# Designing a minibinder against a seed-plant basic secretory protease

The site on this basic secretory protease from Spermatophyta posed a mixed chemical problem. An exposed strand offered backbone groups for hydrogen bonding, but the surface around it interleaved greasy leucine, valine and phenylalanine side chains with charged glutamates. A binder had to pair with that strand and cover the nonpolar patches while accommodating the charges. All structures and binding outcomes here were computed from models of the complex, and none was measured.

Target sequence: MKNLTILITSLLALALLDPTHALEFVAANNAIGTPGGNRFDSEFGLEYTLQTMNSASEFIWRAFQQDEATRRPVSRITTTIENEDGVAYTSGDHIRVSAQYIANFNGDVRREIVGLLYHEVAHSWQYNGQGHAPSGLIEGVADYLRLTSGYAAPYWIKPGGGDRWDQGYDVTAYFLQYCEGLRQGFVADLNAKMKDGYNVGFFQDLVGKSVDQLWSDYKARYGN

Starting binder, 63 residues: LPPDENGEYILTVVDFRDADGDPLQLLFLFPGDMPESERQRIIQEKVLEKLRRVAEEKRRRRR

The two are predicted to dock like this:
Amino acid sequence: MKNLTILITSLLALALLDPTHALEFVAANNAIGTPGGNRFDSEFGLEYTLQTMNSASEFIWRAFQQDEATRRPVSRITTTIENEDGVAYTSGDHIRVSAQYIANFNGDVRREIVGLLYHEVAHSWQYNGQGHAPSGLIEGVADYLRLTSGYAAPYWIKPGGGDRWDQGYDVTAYFLQYCEGLRQGFVADLNAKMKDGYNVGFFQDLVGKSVDQLWSDYKARYGN
Amino acid sequence: LPPDENGEYILTVVDFRDADGDPLQLLFLFPGDMPESERQRIIQEKVLEKLRRVAEEKRRRRR
Repeated sequence: MKNLTILITSLLALALLDPTHALEFVAANNAIGTPGGNRFDSEFGLEYTLQTMNSASEFIWRAFQQDEATRRPVSRITTTIENEDGVAYTSGDHIRVSAQYIANFNGDVRREIVGLLYHEVAHSWQYNGQGHAPSGLIEGVADYLRLTSGYAAPYWIKPGGGDRWDQGYDVTAYFLQYCEGLRQGFVADLNAKMKDGYNVGFFQDLVGKSVDQLWSDYKARYGN
Repeated sequence: LPPDENGEYILTVVDFRDADGDPLQLLFLFPGDMPESERQRIIQEKVLEKLRRVAEEKRRRRR
């Protein structure tokens, strides 16, 4: 007879497979027949979209130094390709990617879509200070994750650029990378602090300087 | 793998552990029109099959 250990493990595995413990990624092309929808299907595809969402999630959990017990309790992330303008956005763990952006993108569209997915998947896993964190910081953390995954876009500003630390996107992403260089684990700890609220003093707590001083030092490092 | 009527796919990521506590993962790609109850049935069946295969492989290696 098979030993009792195998049977007990099988029963525990069945209990752990209830739908509340599974993570699902969903992908659909709602723009089939349009130039961008067709380009998406031929040059990227839904299977690679699903694989990329999973890889992005694993990368983000590592970057945030999180496991299942400490990360946001997300059970499903959806990506749809839509026949609309813009680039991409996320609401309620639903990522919408513009087919028109895909149609008109000049260059390596596979790399661009991977980068967009890393950015948008980050919105599902990051904390936002219960809605109180500056939007530029939220977008900057998402682009910091895109940056450090290796998928920065060629059209991004150069490090040291921008007018305000919380301007968002690439500007804020490079600033956060500078802060990470001062204190390893900075972005992970900043994200963890944003679980229950936001305070600009978090920069002081983590690196010993106000955010305005950090921004000034960052600009000076790049001759600005 | 053909899409459903709406061109939707679902990737379900299942993390679990074997009898020794070693982590295992299975990924399931489903057409979006497969009912949740059927997806769960397939998942449960394949997880049990994987646990049996891993246990058999570990017994062979230990001999």

In the starting model, the binder's first strand lay along the target's, with backbone hydrogen bonds from binder Tyr9, Leu11 and Val13 to target Ala27, Phe25 and Leu23, respectively. Binder side chains also reached Leu46, Glu47 and Leu50 on a target helix, while the binder's own helix met target Leu14 and Leu17. Each design added a mutation to the current lead, the best design up to that point, and was compared with it.

## T12F

T12F on the binder sent predicted binding down relative to the current lead, which was still the starting design. Thr12, in the first strand, had rested against target Glu24. With phenylalanine there, the model gave no reliable pose, so the new contacts could not be read. A large ring may have been a poor substitute for a small, polar, strand-favoring residue beside a carboxylate. Thr12 stayed.

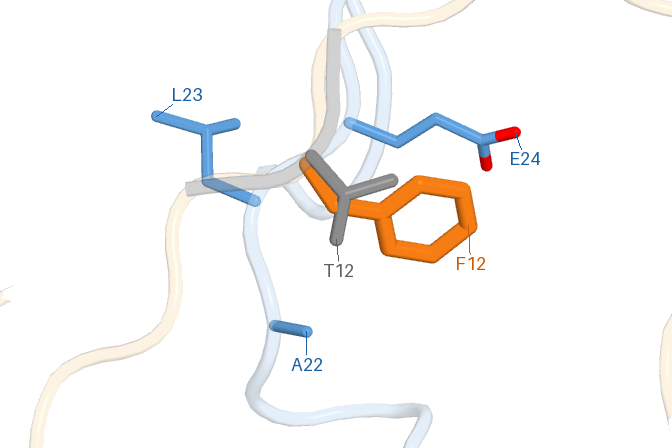
T12F near target Ala22, Leu23 and Glu24, with the old side chain in gray, the new one in orange and target residues in blue. Dashes in these pictures mark polar contacts in a single prediction; the text counts only contacts that most of the models share.

## D15S

Variant D15S was predicted to be strongly affinity-enhancing. Asp15, further along the first strand, had made no persistent contact with the target. Ser15 only grazed target Glu68, and binder Val47 loosened its hold on target Leu17. So little new contact suggests that the benefit came from removing a negative charge near a glutamate, where a neutral hydroxyl would avoid repulsion. This design became the current lead.

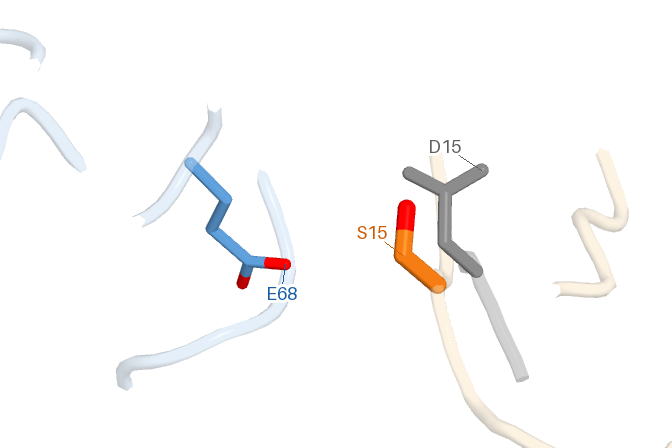
D15S on the binder, shown with target Glu68.

## V47A

I'd call V47A a heavy loser for predicted binding. Val47, in the binder's helix, had been just within reach of target Leu17, and Ala47 sat more closely against that residue, so the contacts did not explain the loss. Valine's extra methyl groups may have supported the packing of the binder itself. The mutation was dropped.

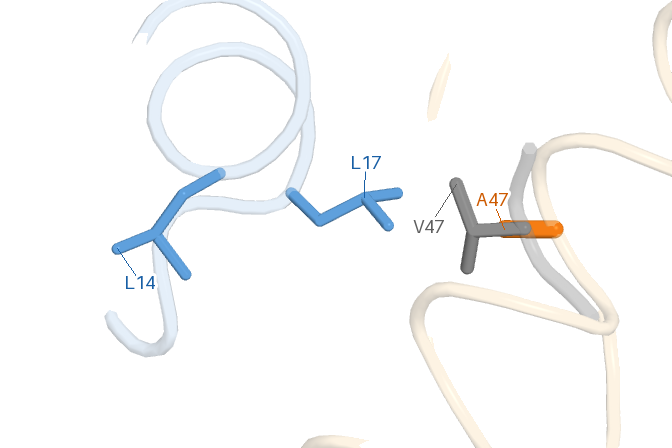
V47A on the binder, shown with target Leu14 and Leu17.

## E36K

When E36K was introduced, the modelled complex was about as tight as before. Neither Glu36 nor Lys36, in the binder's helix, engaged the target consistently, although the pose shifted. Indifference to a full charge reversal was consistent with a position outside the interface. The current lead kept Glu36.

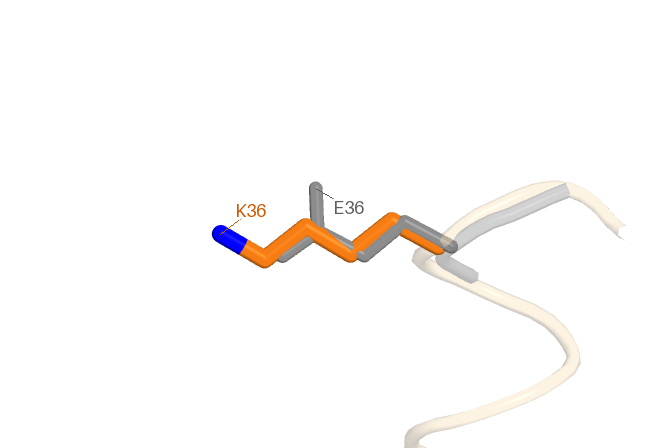
E36K on the binder, with no target residue near enough to draw.

## D4S

D4S was worth a look because it greatly improved predicted binding. Position 4, in the binder's N-terminal loop, had no lasting target contact as either aspartate or serine. The differences appeared elsewhere: binder Leu1 settled against target Glu47, and binder Glu8 left target Ala28. Serine may have let the loop rearrange, or losing a negative charge may have eased its approach to an acidic part of the target. The current lead now carried both D4S and D15S.

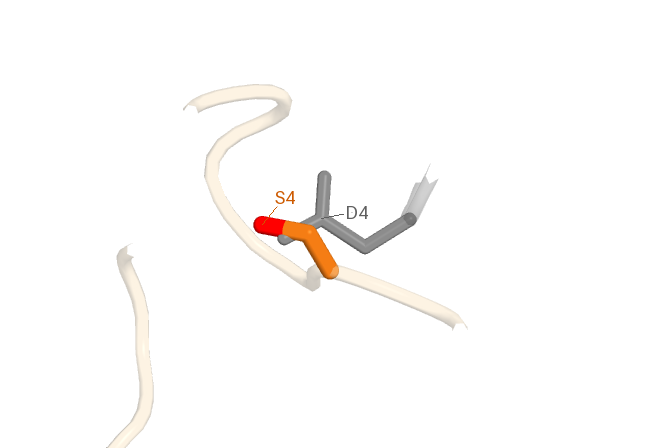
D4S on the binder, with no target residue within drawing range.

## E8Y

E8Y on the binder left predicted binding essentially flat. Glu8, in the loop just before the first strand, had leaned on target Val26. Tyr8 kept that contact and spread onto target Ala28 and Thr80, while binder Ser15 gained a backbone hydrogen bond to target His21. The ring covered more surface without a clear return, perhaps because it lay at the exposed rim of the site. It was not adopted.

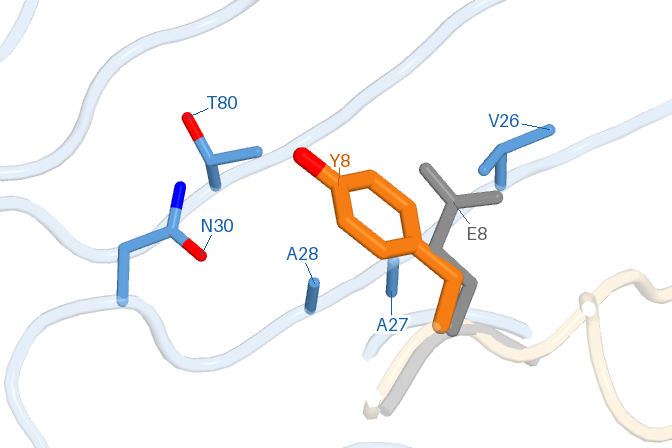
E8Y on the binder, shown with target Val26, Ala27, Ala28, Asn30 and Thr80.

## Y9R

Variant Y9R came out as strongly affinity-lowering in the predictions. Like Tyr9, Arg9 formed the strand's backbone hydrogen bond to target Ala27 and touched target Leu46. Elsewhere, however, binder Leu1 lost target Glu47 and binder Ile10 lost target Glu24. A flat aromatic ring probably suited the leucine surface better than a flexible, charged chain, and may also have steadied its neighbors. Tyr9 was retained.

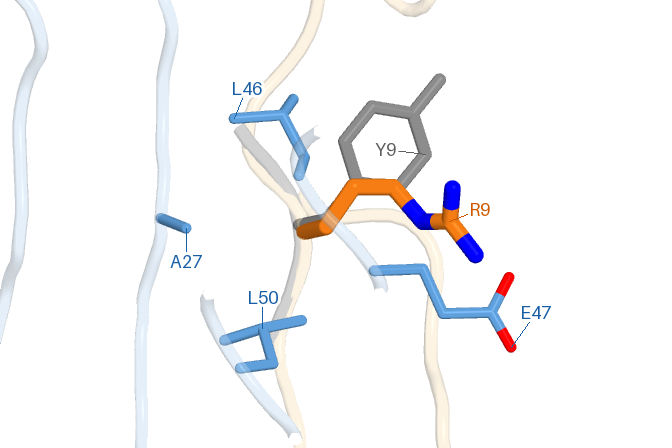
Y9R on the binder, shown with target Ala27, Leu46, Glu47 and Leu50.

## L48A

I'd call L48A neutral for predicted binding. This helix position had no regular target contact as leucine or as alanine. Trimming it was tolerated where trimming the adjacent Val47 was not, a reminder that consecutive helix residues point in different directions. The current lead was unchanged.

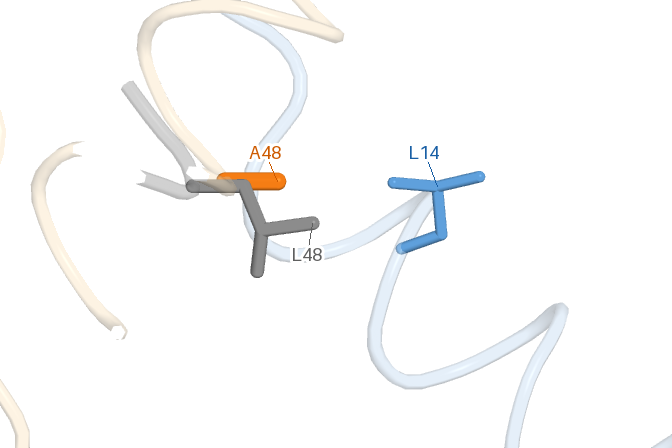
L48A on the binder, shown with target Leu14.

## E56A

With E56A introduced, the computed complex was no different in strength to speak of. Glu56 lay late in the binder's helix without a stable target contact, and Ala56 made none either. Removing an acid was therefore not helpful everywhere, and its location apparently mattered. Glu56 stayed.

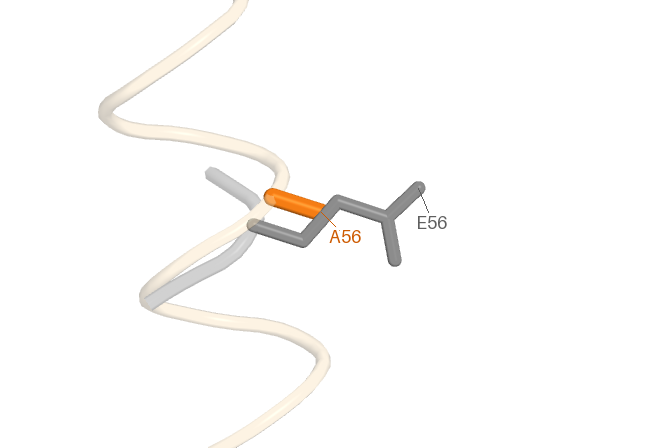
E56A on the binder, with no target residue close enough to show.

## L1K

L1K deserved a look because it impaired predicted binding. Leu1, at the tip of the N-terminal loop, had lain against target Glu47. Lys1 found no consistent partner, although binder Glu8 regained target Ala28. Opposite charges might have been expected to pair, but the flexible lysine probably remained in solvent, whereas leucine could cover the glutamate's methylene groups. The mutation was set aside.

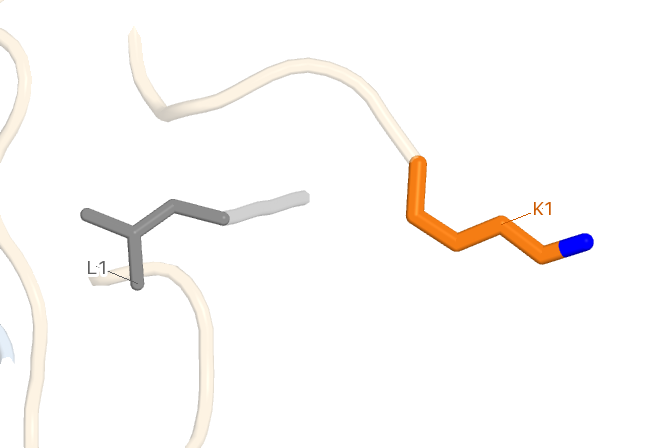
L1K, with the old binder superimposed on the new pose and no target residue near enough to draw.

## F16D

F16D on the binder brought predicted binding down. Neither Phe16 nor Asp16, in the first strand, held a contact with the target, so direct interactions offered no explanation. Aspartate is a poor strand former, and it also put a negative charge back beside position 15. Either could have contributed, and Phe16 was kept.

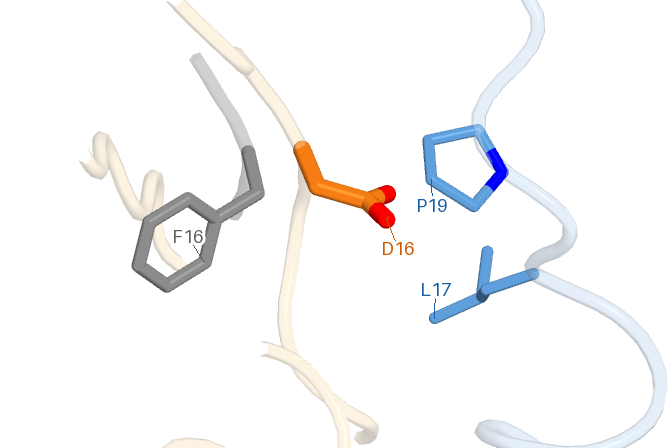
F16D on the binder, shown with target Leu17 and Pro19.

## L11I

Variant L11I was computed to be sharply affinity-lowering. Leu11, in the middle of the paired strand, had nestled against target Phe25 and Leu50. Ile11 preserved the backbone hydrogen bond to Phe25 and the contact with Leu50, but traded side-chain packing on Phe25 for target Gln51. Isoleucine branches closer to the backbone than leucine, which likely spoiled the fit against the aromatic ring despite identical composition. Leu11 remained.

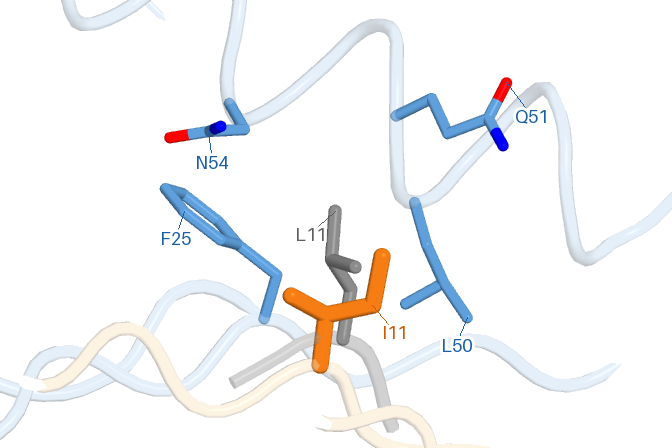
L11I on the binder, shown with target Phe25, Leu50, Gln51 and Asn54.

## R63Q

I'd rate R63Q as neutral for modelled binding. The binder's C-terminal residue made no sustained target contact as arginine or glutamine, so its charge seemed to matter little. The mutation was not carried forward.

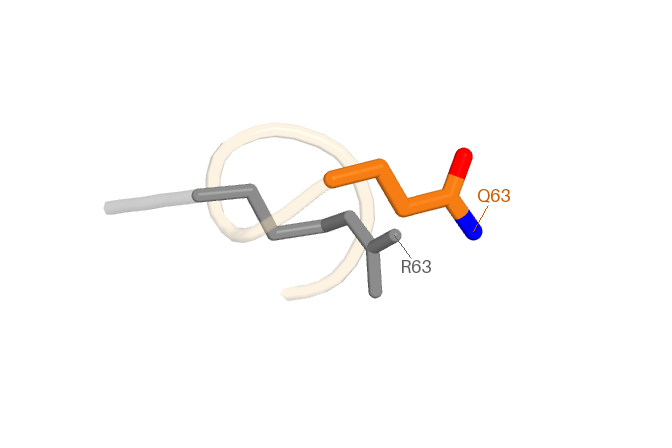
R63Q on the binder, with no target residue in range to be drawn.

## L1R

When L1R was introduced, the predicted complex was weaker. Where Leu1 had packed against target Glu47, Arg1 merely brushed it, and binder Glu8 again picked up target Ala28. As with lysine, a positive side chain formed no salt bridge to make up for the lost packing. Leu1 stayed in the current lead.

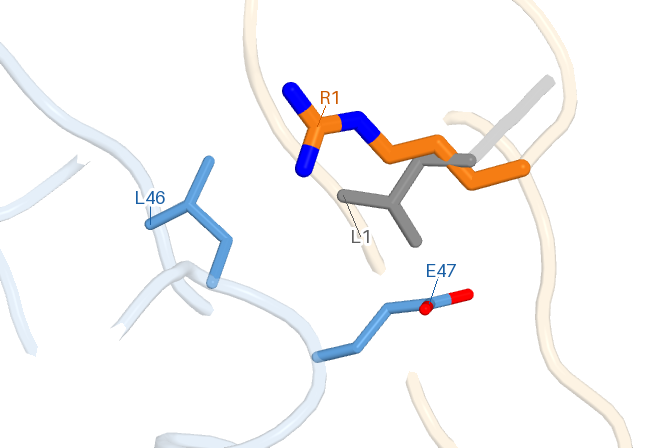
L1R on the binder, shown with target Leu46 and Glu47.

## L1F

L1F merited a look because it reduced predicted binding. Phe1 lay against target Glu47 just as Leu1 had, and binder Ser15 gained the backbone hydrogen bond to target His21, so the contacts alone did not account for the decline. Together with the lysine and arginine results, this suggested a preference for leucine's size and shape beyond simple hydrophobicity. The mutation was discarded.

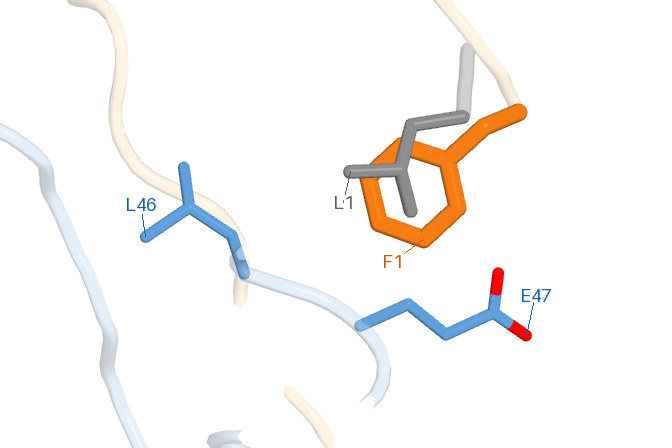
L1F on the binder, shown with target Leu46 and Glu47.

## V14F

V14F on the binder kept predicted binding roughly level. Val14, in the first strand, had only skimmed target Ala22, whereas Phe14 packed against target Leu16, Leu17, His21 and Ala22. Binder Ser15 also formed its backbone hydrogen bond to target His21, and binder Leu48 reached target Ala13. The cost of ordering this partly looped stretch of the target may have offset the added contact. The current lead kept Val14.

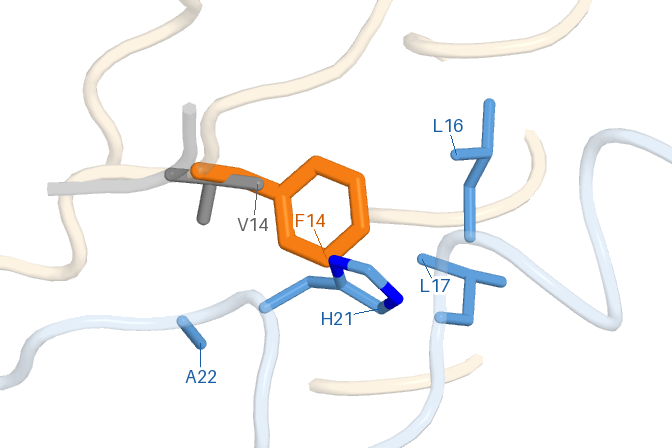
V14F on the binder, shown with target Leu16, Leu17, His21 and Ala22.

## The final design and what the target wants

The best design combined D4S and D15S. It was predicted to bind far better than the start, with a confidently modelled interface.

Final binder sequence: LPPSENGEYILTVVSFRDADGDPLQLLFLFPGDMPESERQRIIQEKVLEKLRRVAEEKRRRRR

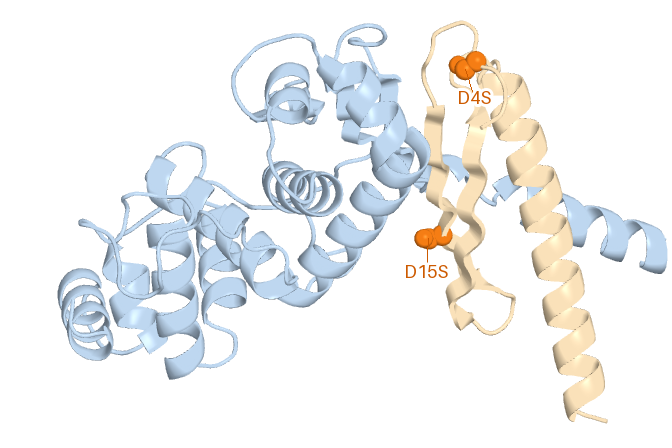
The whole final complex, with the target in pale blue, the binder in pale orange and the side chains that differ from the start as orange spheres.

The predictions favored an interface built on strand pairing, with binder Tyr9, Leu11 and Val13 hydrogen-bonded to the backbone of target Ala27, Phe25 and Leu23. On that framework they preferred tyrosine over arginine at position 9 against target Leu46, leucine over isoleucine at 11 against target Phe25 and Leu50, and a small threonine at 12 beside target Glu24. Binder Ile10, against target Glu24 and Val26, and Leu29, against target Glu47, also contributed contacts but were never varied. Neither was binder Arg39, which ended near the like-charged target Arg76 and without its initial salt bridge to target Glu24.

Around that core, the models favored neutral serine over aspartate at binder positions 4 and 15, leucine at 1 against target Glu47, and valine at 47 near target Leu17. They argued against aspartate at 16, a ring at 12, alanine at 47, and basic or aromatic replacements at 1. Larger rings at 8 and 14 added contact without predicted benefit, and the mutations at 36, 48, 56 and 63 made little difference. Overall, the predictions favored preserving the exact fit of the paired strand and removing the aspartates at 4 and 15 on either side of it.